# Mutations in a minibinder against a Roseibium aquae DUF2147 protein

Target sequence: MPARADPVEGDWLTPAGATVRIQNCGASPCGKLVDFPPLPGNTVETQRDERHRDASKRSRKLKDLTVVWNMRRDQTRWRARVYDPRRGFSANATMTPVGQNQMKVRGCVRVVFNVCEEETWRRKK

Starting minibinder, 63 residues: DLSLEEAKWIYKNAKKQYEKVKKRIKEKGLEGEKEAKKILKEYEKFLKKLEKELKEFEKELNN

Predicted structure:
């Protein structure tokens, strides 16, 4: 048997229909946006990051964009930064594999209070 | 320095968190406790401030 892959690695389907590929990126894992529903008039290959809060970044392609980074292990889970192109901003996240085929992803933004939303990513076949 | 979309997301989720905290306080019979009152008041103040900022964003976008 090859060495066991970390449970966080793999192709993950988000509730929005995106696929995030978490893989070894050198010093740590990272997640790349490898598939998603493009906006009308676009394909996965042509879609730009047009909703980004920073206008100077709106011309970059979404395909293969790193959307999960600064991944670091925290006991049985991972901490990371995540970027959601649908909303155009980044959040602090915890990523907790649940069984073999699910991962709870809780994204938070710190203002006066820590404000969070959680979703479940499912391992893609 | 929030964008409109970020402010909307924060308001939506902070309101959900407030309602959950309020519900738990009621379920445990803690409405009269000083710390519970303080937490709810801080949430309410934050939500009111953020609602005002969202209205100002809408005015700026119409200009």
């Amino acid at each position: 048997m090859p060495a066991r892959a970390d449970p966080v690695e793999g192709d993950w389907l988000t509730p929005a229909g995106a696929t995030v590929r978490i893989q070894n990126c050198g010093a740590s894992p990272c997640g790349k946006l490898v598939d998603f529903p493009p906006l009308p008039g676009n394909t996965v290959e042509t879609q730009r990051d047009e909703r980004h809060r920073d206008a100077s970044k709106r011309s970059r392609k979404l395909k293969d964009l790193t959307v999960v980074w600064n991944m670091r292990r925290d006991q049985t889970r991972w901490r990371a930064r995540v970027y959601d192109p649908r909303r155009g901003f980044s959040a602090n996240a915890t990523m907790t594999p649940v069984g073999q085929n699910q991962m709870k992803v809780r994204g938070c933004v710190r203002v006066v209070f820590n404000v969070c939303e959680e979703e479940t990513w499912r391992r893609k076949k | 320095d929030l964008s409109l979309e970020e402010a909307k997301w924060i308001y939506k989720n902070a309101k959900k968190q407030y309602e959950k905290v309020k519900k738990r306080i009621k379920e445990k019979g803690l409405e009269g406790e000083k710390e519970a009152k303080k937490i709810l008041k801080e949430y309410e103040k934050f939500l009111k401030k953020l609602e005002k900022e969202l209205k100002e964003f809408e005015k700026e976008l119409n200009n």

The target was a DUF2147 domain-containing protein from Roseibium aquae, or possibly one domain of it. The site comprised its strand residues F89, G107, V109 and N114 to E117, together with loop residues R53, R86, R87 and V111 to F113. The binder faced this site with two helices. All structures and binding effects described here were computed, not measured. Each round mutated the parent, meaning the best design up to that point.

## Round 1: E6→H

E6→H, in the binder's first helix, ranked lower than the parent. The glutamate had formed a salt bridge with target R53 and rested against target F89, whereas the variant could not be placed reliably. Histidine is mostly uncharged at neutral pH, so loss of the charge pair was a plausible cause.

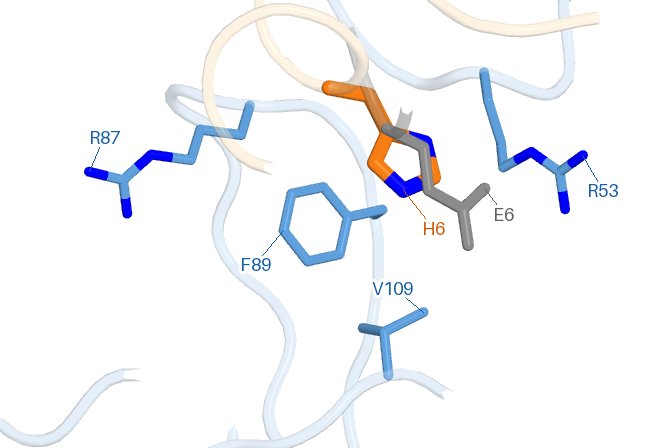
E6→H near target R53, R87 and F89, with the old side chain gray, the new one orange and target residues blue. Throughout, dashed lines are the polar contacts of just the one model drawn; the discussion ignores those that don't recur across predictions.

## Round 2: E5→D and E6→F

Together, E5→D and E6→F gave a large predicted loss. Binder E5 had only grazed target R87 and F89, and the variant's binding mode was uncertain. Phenylalanine cannot replace E6's salt bridge to target R53, which made it the likelier culprit, although the mutations were not separated.

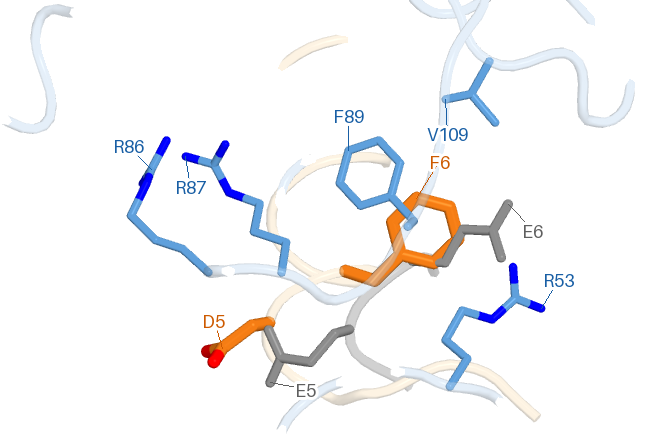
E5→D and E6→F with target R53, R86, R87 and F89.

## Round 3: E6→F and W9→S

The calculation strongly disfavored E6→F combined with W9→S, and found no dependable placement. Binder W9, in the first helix, had lain against target R87, F89, V109, V115, C116 and E117, and had hydrogen-bonded to E117. Serine is far too small to cover that surface, but the salt bridge was also removed, leaving each mutation's share unknown.

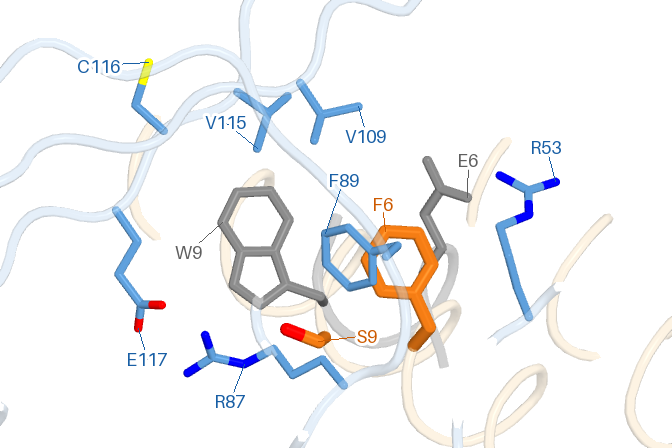
E6→F and W9→S overlaid on the parent's pose, with target R53, F89, V109, V115 and E117.

## Round 4: A14→H

With A14→H, the design was predicted to bind much worse. The alanine's methyl group had sat against target V115, and the variant had no well-defined position on the target. The space between the first helix and this strand was probably too tight for a ring.

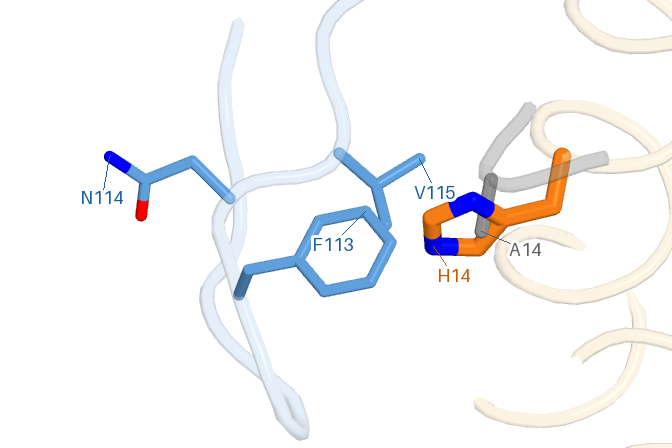
A14→H beside target F113, N114 and V115.

## Round 5: Q17→F

Q17→F ranked far lower. From the first helix, the glutamine had hydrogen-bonded to the backbone of target N114 and C116, and the variant could not be docked with confidence. An amide can both donate and accept hydrogen bonds along an exposed strand edge. Phenylalanine can do neither in the same way, which likely accounted for the loss.

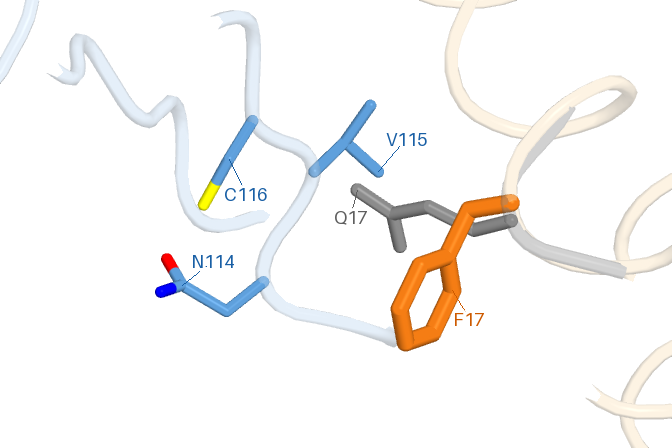
Q17→F superimposed on the parent's pose, with target N114, V115 and C116.

## Round 6: E35→K

E35→K produced a predicted gain and became the new parent. Neither residue at this position in the second helix made lasting contact with the target, so the contacts did not explain the result. The charge reversal may have acted indirectly, through the binder's own helices.

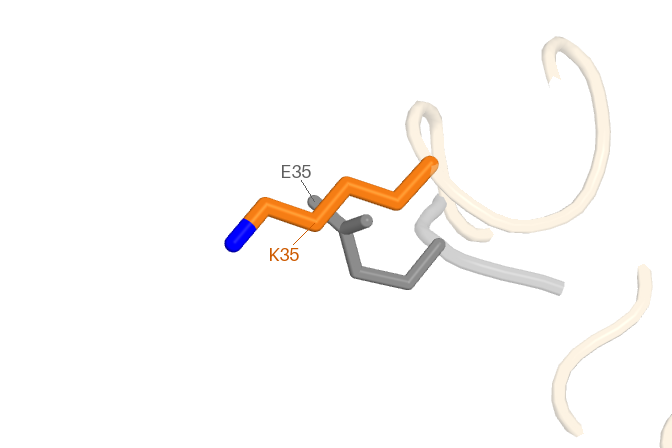
E35→K, with no target residue near enough to be drawn.

## Round 7: K12→Q and Q17→L

The pair K12→Q and Q17→L was predicted to bind far worse, with no reliable complex. In the parent, binder K12 had made a salt bridge with target E117. Glutamine removed that charge, while leucine at 17 removed the amide that bonded to the target backbone. Either change could have been responsible.

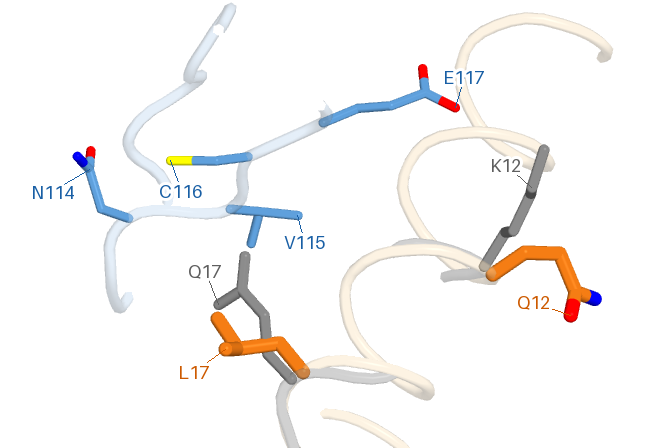
K12→Q and Q17→L laid onto the parent's pose, with target N114, C116 and E117.

## Round 8: E6→I and N13→D

A large predicted loss followed E6→I with N13→D, and the binder's placement became uncertain. Isoleucine gave up the charge pairing with target R53. Binder N13 had contacted target C116 and E117, so an aspartate there might have been repelled by E117. The two effects could not be told apart.

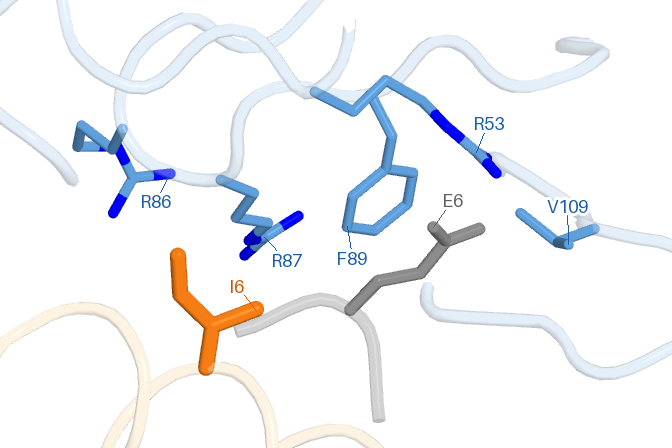
E6→I overlaid on the parent's pose, near target R53, R87 and F89.

## Round 9: I10→W

I10→W was strongly disfavored by the calculation. The isoleucine, in the first helix, had nestled against target V111 and V115, but the variant yielded no trustworthy arrangement. Tryptophan kept the hydrophobic character, so its bulk was the more likely problem.

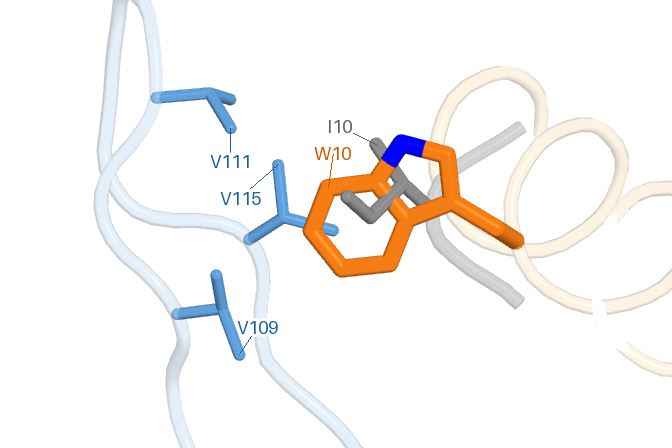
I10→W superimposed on the parent's pose, with target V109, V111 and V115.

## Round 10: F46→V

F46→V ranked higher and was carried forward. From the second helix, phenylalanine had touched target V111, V112 and F113, while valine retained V112 and F113. The gain therefore did not come from added contact. A smaller hydrophobic side chain may have let the helix settle more comfortably against the loop.

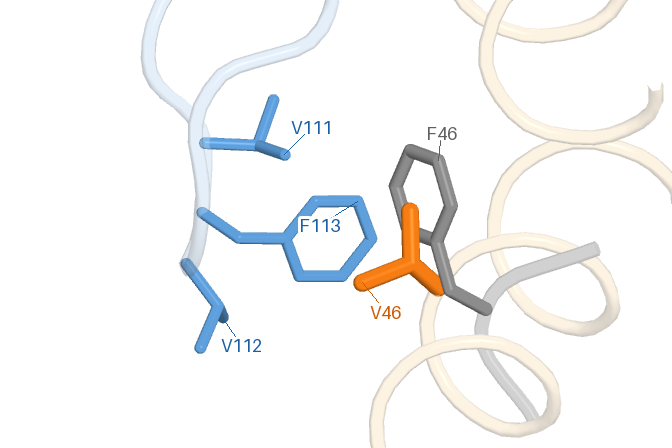
F46→V facing target V111, V112 and F113.

## Round 11: E27→A

E27→A left the ranking essentially unchanged, and the parent was kept. This position in the first helix had no persistent target contact before or after, consistent with its charge mattering little to the interface.

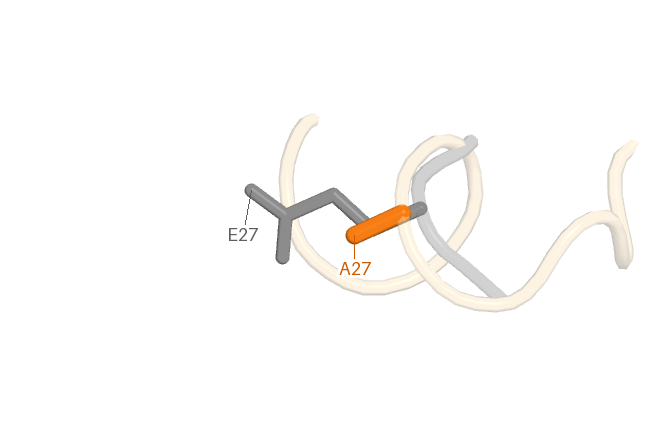
E27→A, with no target residue within drawing range.

## Round 12: Y43→D

Y43→D caused a large predicted loss. The tyrosine, in the second helix, had leaned on target F113, and the variant's position was unresolved. A short, charged aspartate was presumably a poor substitute for an aromatic ring beside that hydrophobic residue.

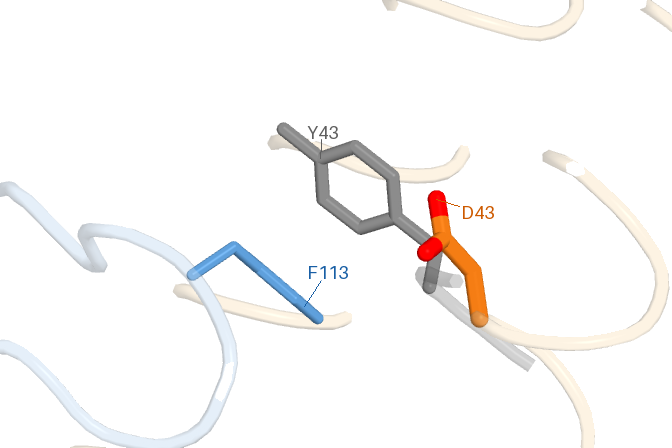
Y43→D next to target F113.

## Round 13: K12→R and A14→L

K12→R with A14→L ranked far below the parent. Arginine kept the salt bridge to target E117 but brought its positive charge close to target R87. Leucine reached target F113 as well as V115. Elsewhere, binder E42 gained contact with F113, and binder I10 lost contact with V115. Charge repulsion, crowding at 14 as suspected for histidine, or both may have outweighed the new contacts.

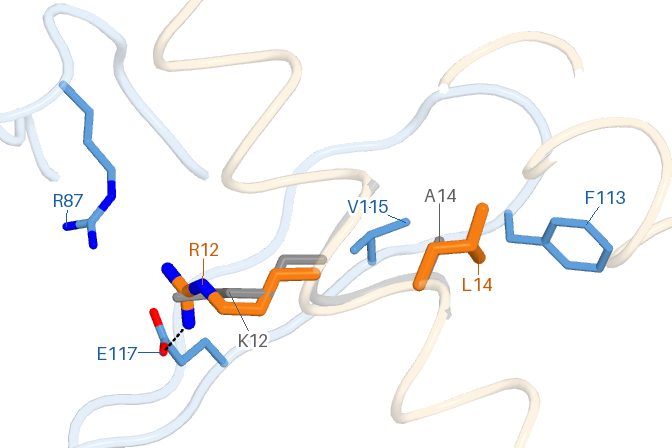
K12→R and A14→L with target R87, F113, V115 and E117.

## Round 14: I10→L and E42→D

The calculation favored I10→L with E42→D, and this variant became the parent. Leucine kept the contacts with target V111 and V115 and added V109. In the second helix, E42 had merely brushed target V112 and F113, whereas aspartate sat against V112. Leucine may have fitted the valine cluster better at the same volume, but neither mutation was tested alone.

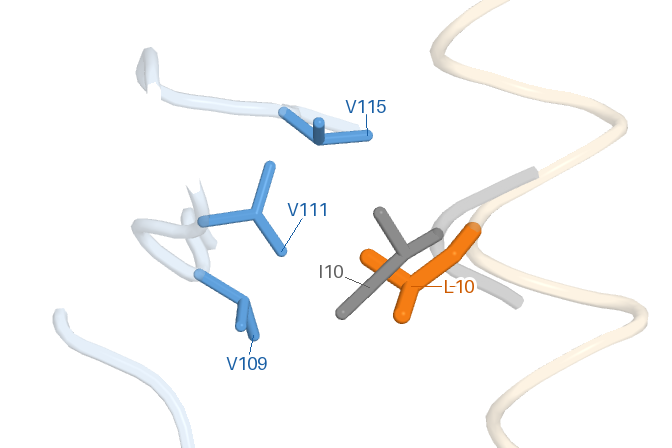
I10→L among target V109, V111 and V115.

## Round 15: K49→M

K49→M ranked about level with the parent and was not adopted. Neither side chain at this second-helix position engaged the target consistently. A backbone hydrogen bond appeared between binder D1 and target R53, as in the starting design, without a clear predicted benefit.

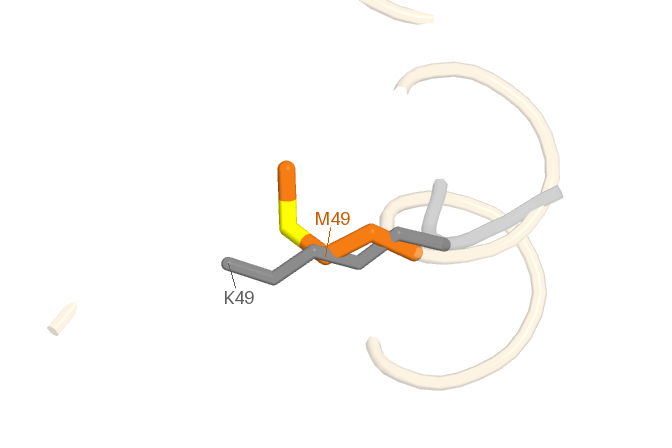
K49→M, with no target residue close enough to show.

## Round 16: L10→F

After L10→F, the binder was predicted to bind much worse. Leucine had fitted against target V109, V111 and V115, while the variant had no dependable binding mode. As with tryptophan, an aromatic ring seemed too large for a space that accepted isoleucine and leucine.

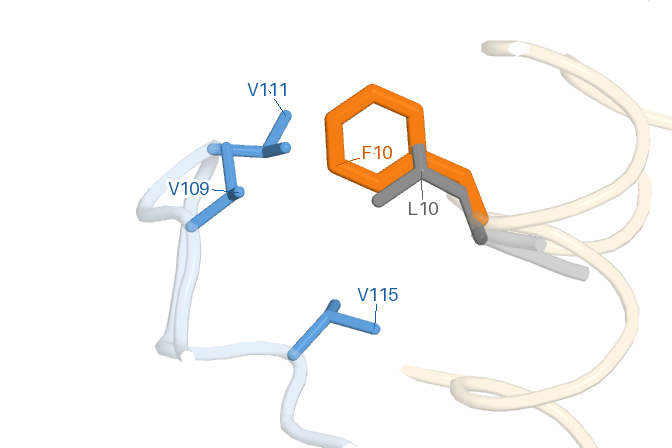
L10→F with target V109, V111 and V115.

## Round 17: Y43→Q

Y43→Q was heavily disfavored by the calculation. Glutamine still touched target F113, so the presence of a contact did not explain the difference. Taken with aspartate, the result suggested that F113 was better matched by tyrosine's broad ring than by a smaller polar group.

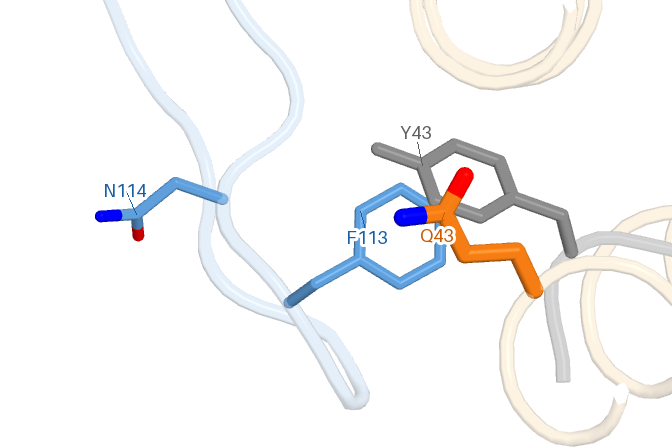
Y43→Q near target F113 and N114.

## Round 18: E6→D and Y43→W

Combining E6→D and Y43→W gave a large predicted loss and an uncertain placement. Both mutations preserved the general chemistry. However, aspartate may have been too short to reach target R53, and tryptophan too bulky beside target F113. The round did not distinguish these possibilities.

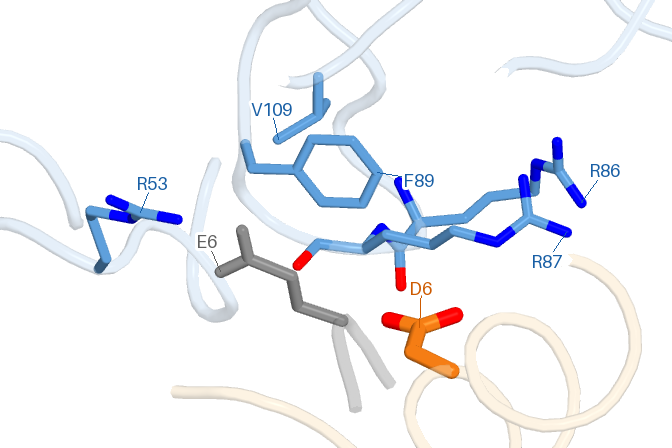
E6→D laid onto the parent's pose, with target R53, R87 and F89.

## Round 19: E5→M

E5→M made no appreciable difference to the ranking, so the parent stayed. The glutamate had rested against target R87, and methionine touched both R87 and target R51. The acidic group at this position thus appeared dispensable.

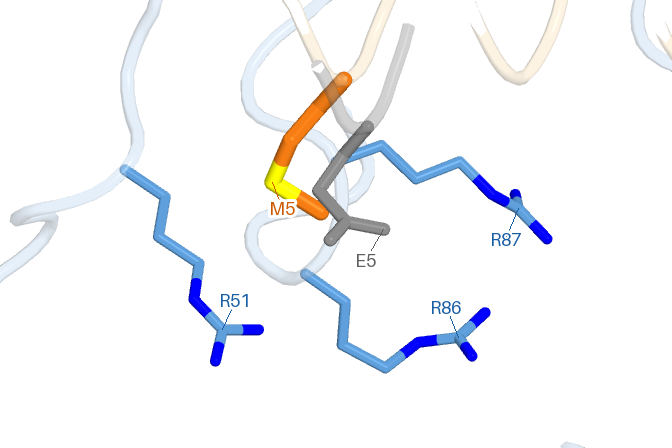
E5→M with target R51, R86 and R87.

## The resulting design

The best design came from round 14 and carried I10→L, E35→K, E42→D and F46→V. It ranked far higher than the start, and its interface was predicted with confidence.

Its sequence: DLSLEEAKWLYKNAKKQYEKVKKRIKEKGLEGEKKAKKILKDYEKVLKKLEKELKEFEKELNN

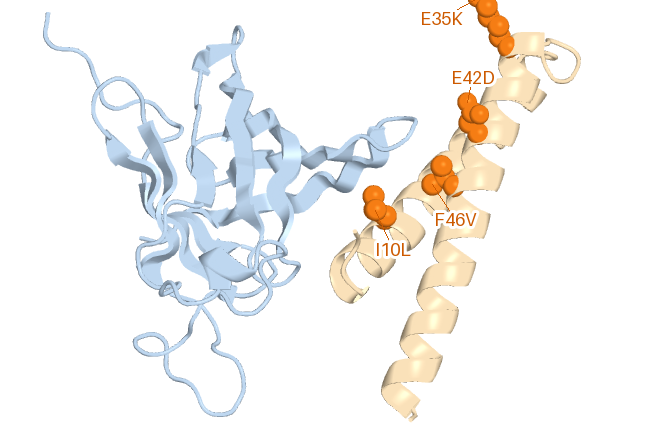
The whole final complex, with the target pale blue, the binder pale orange and side chains that differ from the start as orange spheres.

## What the predictions favored against this target

The first helix carried most of the modelled interface. The predictions favored glutamate at binder position 6 to pair with target R53, an aliphatic residue such as leucine at 10 against the target's valines, a small alanine at 14 against target V115, and glutamine at 17 to bond with the backbone of target N114 and C116. Binder W9 covered a broad surface, while K12 and N13 met target E117. These three were changed only alongside other residues, so their individual importance remained an inference.

On the second helix, the predictions favored tyrosine at 43 against target F113 and valine over phenylalanine at 46, which touched target V111 to F113 in the final model. Binder D42 lay against target V112, though its own contribution was not isolated. Lysine at 35 was favored without any evident contact, and positions 5, 27 and 49 each tolerated a lone substitution.

The calculations argued against aromatic residues at 10, larger side chains at 14, smaller polar ones at 43, and loss of the acid at 6 or the amide at 17. Overall, they favored closely sized hydrophobic groups on the target's valine-rich patch, flanked by polar partners for its charges and exposed backbone.